# Fitting a minibinder to a Streptomyces kinase

How do you grip a surface that offers so few charges to pair with? The site on this Streptomyces serine/threonine-protein kinase was largely a helical face of leucine, valine, alanine and glycine, bordered by loops with a few polar side chains. Such a surface poses a problem of shape, because burying greasy groups pays only when they fit.

The target sequence: MAGETPDQGEGRVINGRYRLLRTLGAGGMGRVWLAHDEELACEVAMKEIALPDVPMDASEPAQRIARARSEARHAARLRGHPHVATVHDVVEHEGLPWIVMEYVPDAVDLQAVIRSSGPLPPAQVARIGLAVLDALNTGHRIGILHRDVKPANILLAPNSSGDPYARVLLTDYGIALQPGSREPRITA

The starting binder, 68 residues long: SKALKELVEALKKSKLSPKELAKFIDILYPSFGESGRKLKEKVRKVLEEGDENQREKIIKLLEEFLKQ

The two are predicted to dock like this:
Amino acid sequence: MAGETPDQGEGRVINGRYRLLRTLGAGGMGRVWLAHDEELACEVAMKEIALPDVPMDASEPAQRIARARSEARHAARLRGHPHVATVHDVVEHEGLPWIVMEYVPDAVDLQAVIRSSGPLPPAQVARIGLAVLDALNTGHRIGILHRDVKPANILLAPNSSGDPYARVLLTDYGIALQPGSREPRITA
Amino acid sequence: SKALKELVEALKKSKLSPKELAKFIDILYPSFGESGRKLKEKVRKVLEEGDENQREKIIKLLEEFLKQ
């Protein structure tokens, strides 16, 4: 039992495997949790997937999980991309799908950085732009139609270089926002 | 400035539509402060005009903005 005051939902165990520890943010990422993987003894990020086209009380849980897995398969094709947070799995808990994904330690989102620090040096903005464009181009080649990339969905994190914003990663890219839109996708 | 040139060249090679370019600029413009707001407004105006050369105009606006 933790010796601290629990956060709302802290201690819940999802799918019999993932113990929720605390929220990581509520902005563009929605309710994303830091969780402990009890089987592998490591940390992951977890997000409950809401499918706005399917009412909770009117739909079959199996259809919701299958849809979430279909969306996650798109994102899984980006596994290992340097600028997209890796999706590890989709699990079911109480009839709802949950995405298990890469936990990025010490990350802050771009929206928060701009709010706290103001404008960034132009070269740094260009580096962020190149990383975002690389992810978008890769997603385009594999058919991902995620159109709503926002500063709140761009994580900045340190690497071994000492630069606190060396890593640039898109979160939620290719997940949960595909239904209900037929906008032209980015094509070659 | 090297990174800036790389970004402009990558955008020229991309297949982003004018609307997608505008959204890309919406991601970045807050990072530039006040001058970024001016860029965003110029891009919006290009989209409103609806010329068939919207993509080229938007990329040129960004290129000129980054050179200042």

Every structure here was modelled, and every gain, loss or tie was a computational estimate rather than a measurement. Each candidate was made from the best design so far, which I will call the template, and compared with it. Substitutions always refer to the binder.

## L11F/E20Y

We began with L11, which rested against target L133 from the binder's first helix, and E20, which had no stable contact from the second. Compared with the template, L11F/E20Y produced far looser predicted binding.

F11 still met target L133, and Y20 reached target L136 and L145, so the contacts alone did not explain the loss. Perhaps one of the rings fitted poorly.

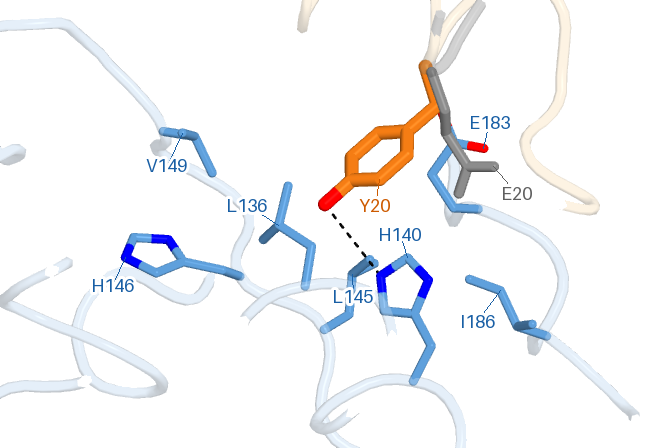
E20Y near target L136, H140 and L145, with the old side chain gray, the new one orange and target residues blue. Here and below, any dashes link polar atoms that lie close in one sampled model; the text follows the consensus of the predictions, so the two can differ.

## L7F/S31W

L7 lay across target A126, G129 and L130. S31 touched target V125 and made a backbone-to-backbone hydrogen bond with target L120. In the model, L7F/S31W appeared to impair binding.

F7 kept the same partners. W31 kept the hydrogen bond and added target L110, I114 and I128, while binder E6 lost target L130. The extra bulk may have shifted the binder, costing more than the added contacts repaid.

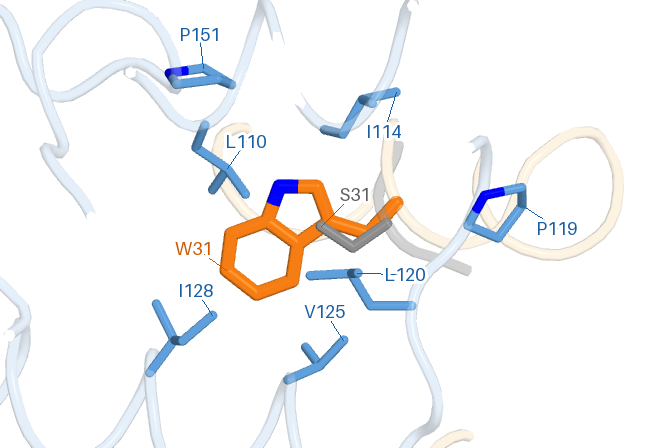
S31W among target L110, I114, L120, V125 and I128.

## E6T/K15E

E6 leaned on target L130, and K15, in a loop, had no regular partner. The predicted affinity conferred by E6T/K15E trailed that of the template.

T6 still touched target L130 and E15 found no partner, leaving the cause unclear. Threonine is less comfortable in a helix than glutamate, but the charge reversal could also have mattered.

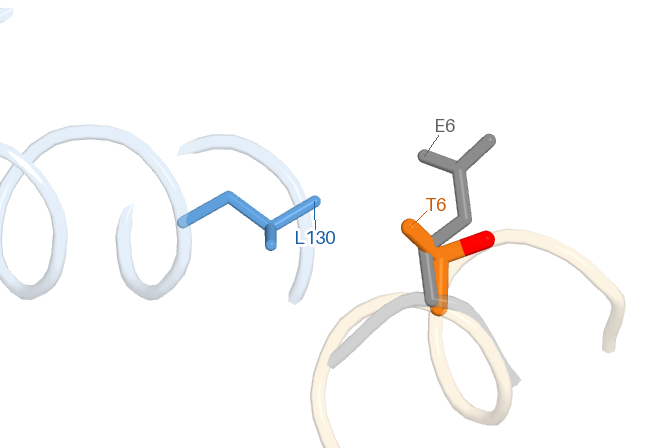
E6T beside target L130.

## E6F/K15I

Here the same residues, E6 against target L130 and the unpartnered K15, both became hydrophobic. With E6F/K15I, the complex was expected to be much less stable.

No reliable binding arrangement emerged, so there were no new contacts to interpret. Replacing charges with greasy groups may have disturbed how the binder folded or docked.

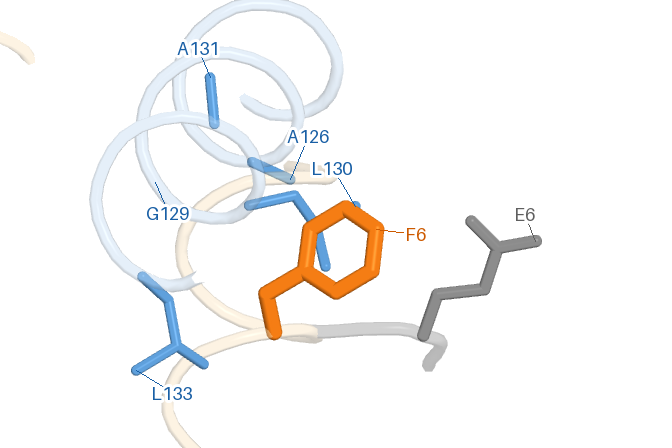
E6F, with the variant laid onto the template's pose, near target A126, L130 and L133.

## L4R/L7K

Now consider two leucines on the first helix: L4 against target P122 and A126, and L7 against target A126, G129 and L130. Set against the template, the L4R/L7K variant was predicted to be a much weaker binder.

Again, the model found no trustworthy pose. Burying a charge means stripping away its water, and this nonpolar patch probably offered nothing in return.

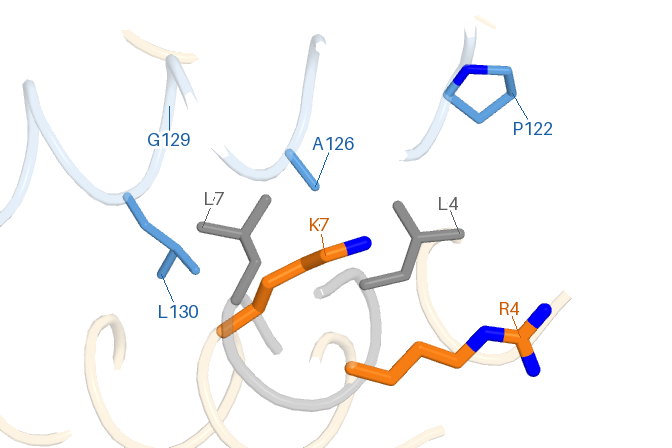
L4R and L7K near target P122, A126, G129 and L130.

## L4W/E6V

This candidate changed L4, the neighbour of target P122 and A126, together with E6, the neighbour of target L130. L4W/E6V produced looser computed binding than the template.

V6 held on to target L130, but W4 only grazed target A126 and no longer met P122. Tryptophan may have been too large to settle there, although valine's poor helix propensity offered another explanation.

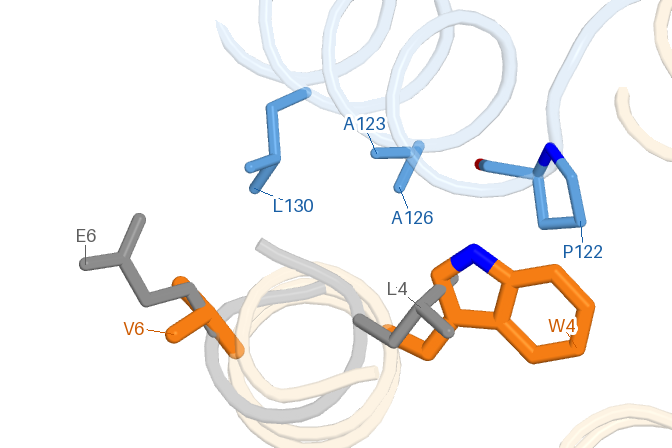
L4W and E6V near target P122, A126 and L130.

## L7M/F24Y

L7 covered target A126, G129 and L130, while F24 faced target G129, V132 and L133. L7M/F24Y appeared to have essentially no effect on predicted binding.

M7 gave up target G129. Y24 retained the ring's contacts, added target L136 and hydrogen-bonded to the backbone of G129, which a glycine leaves unusually accessible. Either both substitutions were tolerated or a gain offset a loss. The template stayed unchanged.

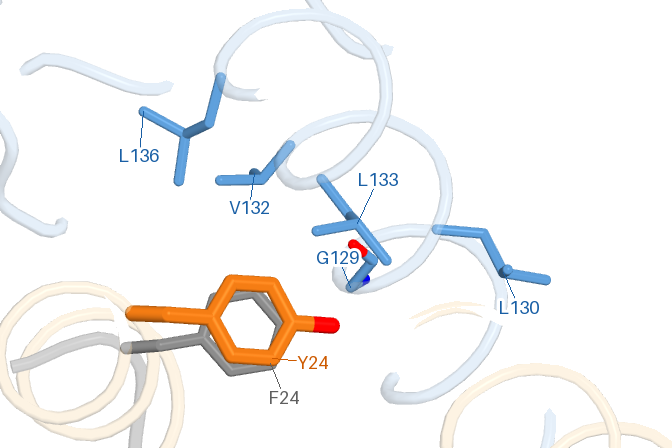
F24Y beside target G129, V132, L133 and L136.

## L11M/F32E

L11 sat against target L133, and F32 against target P122 and V125. The modelled affinity of L11M/F32E fell far short of the template's.

M11 only brushed target L133, and E32 had no lasting contact. Binder P30 gained target P151, but binder S31 lost both target V125 and its hydrogen bond to L120. Trading a ring for a carboxylate plausibly unseated this end of the helix, though the methionine may have contributed.

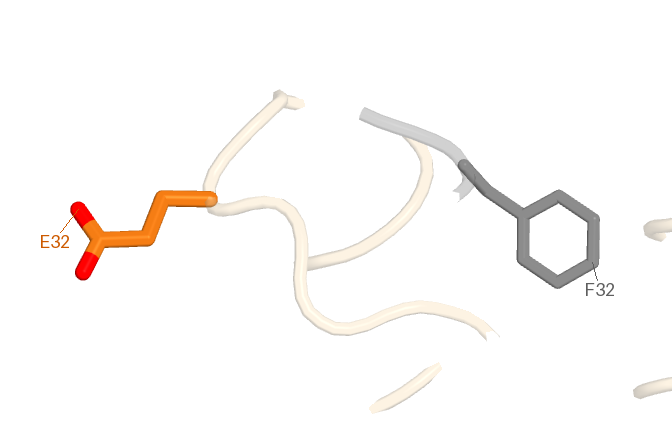
F32E, with the old binder laid onto the new pose and no target residue close enough to be drawn.

## E20V/F24T

We returned to E20, which had no steady partner, and F24, which covered target G129, V132 and L133. Once the binder acquired E20V/F24T, the complex was predicted to be far less stable.

Both new side chains merely skimmed target L136, although binder L16 picked up target H140. Threonine probably could not fill the space over the glycine that phenylalanine and tyrosine had occupied. Two beta-branched residues may also have strained the helix.

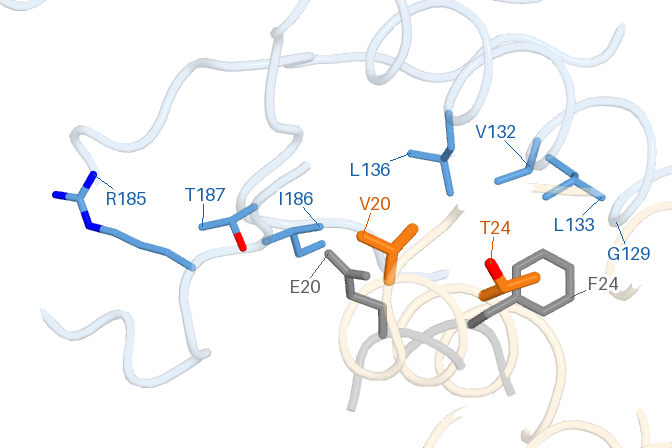
E20V and F24T near target G129, V132, L133 and L136.

## K23E/D26N

Neither K23 nor D26, both on the second helix, made a persistent contact with the target. The K23E/D26N variant was computed to be a stronger binder, and it became the template.

The new residues had no persistent contacts either, so direct contact did not explain the gain. Target R147 lay nearby, and replacing a positive lysine with a negative glutamate may have eased repulsion. The share owed to N26 remained unknown.

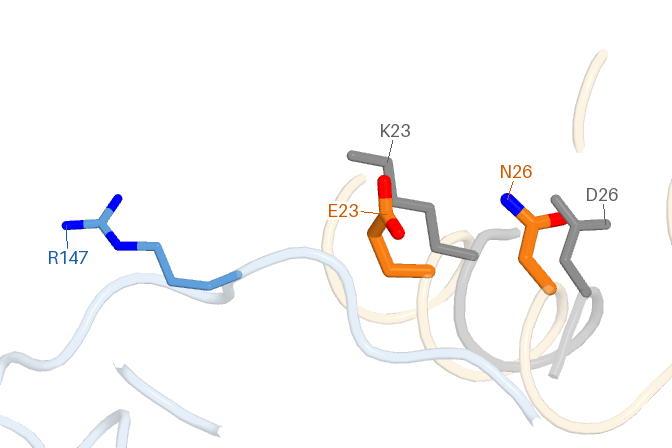
K23E and D26N near target R147.

## L7M/L16T

In this template, L7 lay on target A126, G129 and L130, and the loop residue L16 touched target L133. L7M/L16T produced much looser predicted binding.

M7 kept target A126 and L130, while T16 made only glancing contact with target L133 and H140. Binder F24 lost target V132, and binder L28 lost target G129. Because M7 had appeared earlier in a neutral pair, I suspected the smaller, polar T16, though neither was tested alone.

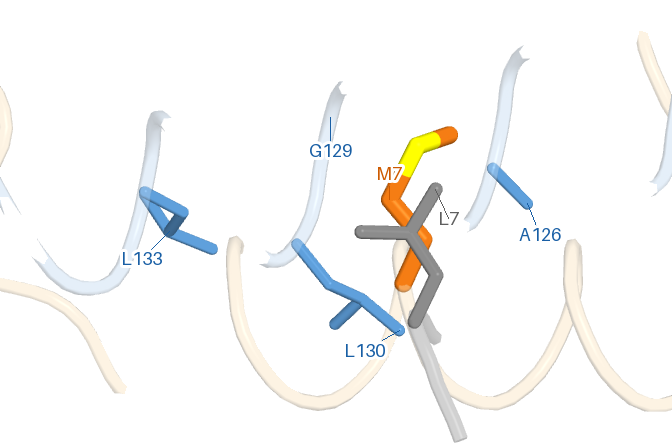
L7M beside target A126, G129, L130 and L133.

## A3P/L4Y

Near the binder's N-terminus, A3 lightly brushed target A123, A126, R127 and L130, and L4 met target P122 and A126. A3P/L4Y appeared to improve binding in the model, and both substitutions joined K23E/D26N in the template.

P3 settled against target P122, and Y4 spanned target P122, V125 and A126. Farther away, binder L16 gained target L136 and H140, and binder E20 gained H140, while binder L7 lost target A126 and binder L28 lost V125. A flat ring may have suited this patch of small side chains and helped reseat the whole binder.

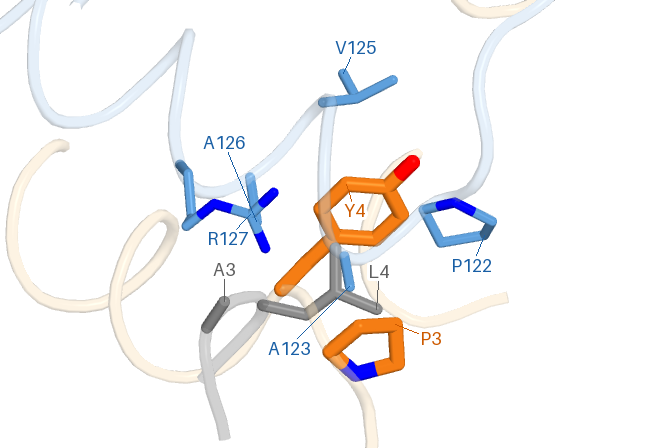
A3P and L4Y beside target P122, V125 and A126.

## Y4F/E6M

Y4 now covered target P122, V125 and A126, and E6 still leaned on target L130. The affinity computed for Y4F/E6M was below the template's.

F4 lost target V125, and M6 scarcely reached target L130. Binder K15 lost a backbone hydrogen bond to target H140 that the template had made, and binder F24 and L28 lost target L136 and G129, respectively. The tyrosine hydroxyl may have helped position the ring, but every candidate replacing E6 had also fared worse.

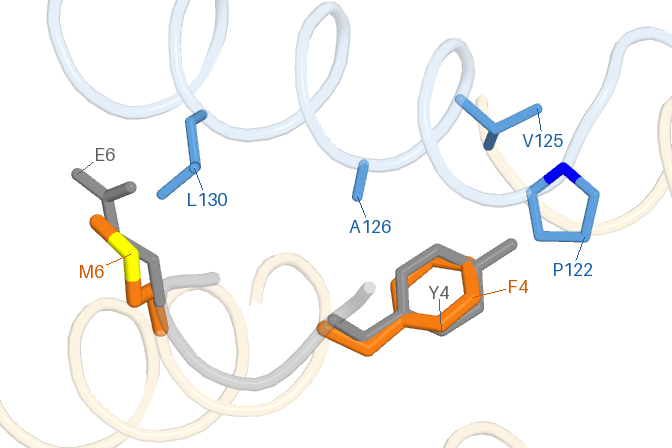
Y4F and E6M near target P122, V125, A126 and L130.

## P3A/E52D

P3 rested on target P122, whereas E52, in a loop, had no stable contact. With P3A/E52D, the complex was expected to be about as stable as before, so the template stood.

A3 just brushed target A123 and A126, and D52 remained unpartnered. Unless D52 compensated, the proline was dispensable, which pointed to Y4 as the likelier source of the earlier gain.

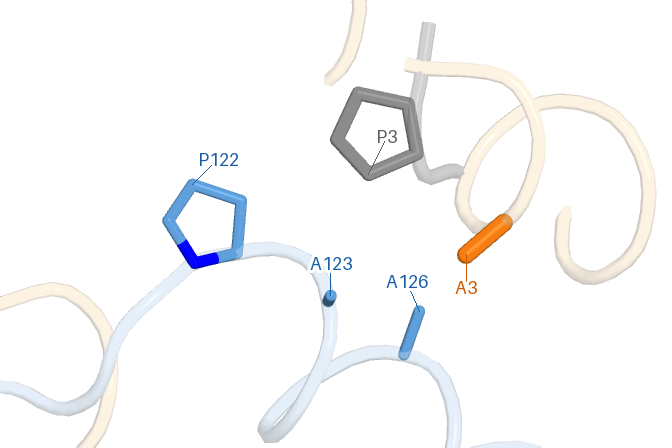
P3A near target P122, A123 and A126.

## Y4H/S31V

Y4 spanned target P122, V125 and A126, while S31 touched target V125 and shared its backbone hydrogen bond with target L120. Against the template, the Y4H/S31V variant was predicted to be a far weaker binder.

H4 only grazed target A126. V31 met target I114 and V125 but lacked the hydrogen bond. Among other shifts, binder P3 moved from target P122 to R127, and binder K15 lost its bond to target H140. A smaller, more polar ring and a branched residue beside the target's loop could each have disturbed the fit.

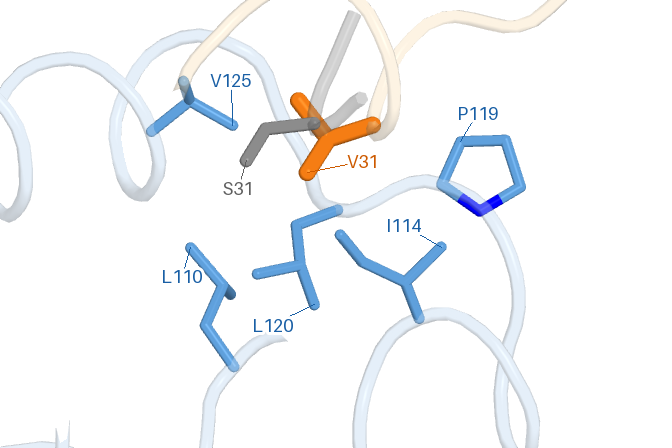
S31V near target I114, L120 and V125.

## What this target wanted

The best design, with a confidently modelled interface, carried A3P/L4Y/K23E/D26N: SKPYKELVEALKKSKLSPKELAEFINILYPSFGESGRKLKEKVRKVLEEGDENQREKIIKLLEEFLKQ

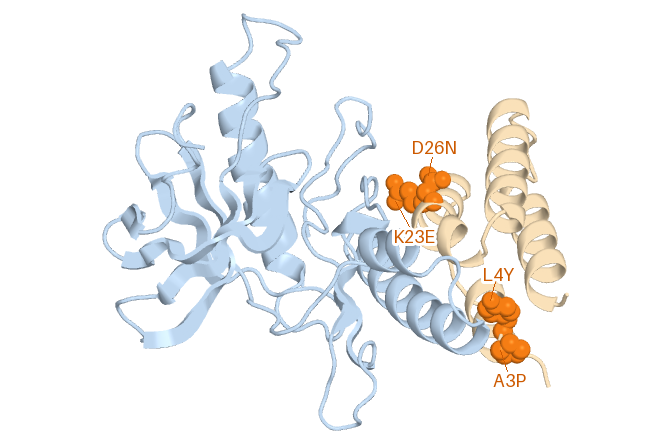
The final complex, with the target pale blue, the binder pale orange and the side chains that differ from the start as orange spheres.

What should you take home? Since substitutions came in pairs, preferences at single positions were inferences. The predictions favored a hydrophobic core on the binder: tyrosine at 4 over target P122, V125 and A126; leucine or possibly methionine at 7 against target L130; leucines at 11 and 16 around target L133; phenylalanine or tyrosine at 24 over target G129 and V132; and phenylalanine at 32 against target V125. Binder I27, L28 and P30 completed the contact surface but were never varied.

At the edges, the predictions favored keeping binder E6, K15, E20 and the small S31, with its backbone bond to target L120. In the final model, K15's backbone and E20 hydrogen-bonded to target H140. Binder E23, introduced alongside N26, now hydrogen-bonded to target H146 and lay against R147.

The predictions argued against charges at binder positions 4, 7 and 32, threonine at 16 or 24, and tryptophan at 4 or 31. Extra contacts alone did not ensure better predicted binding; the favored designs kept a close nonpolar fit with a polar rim.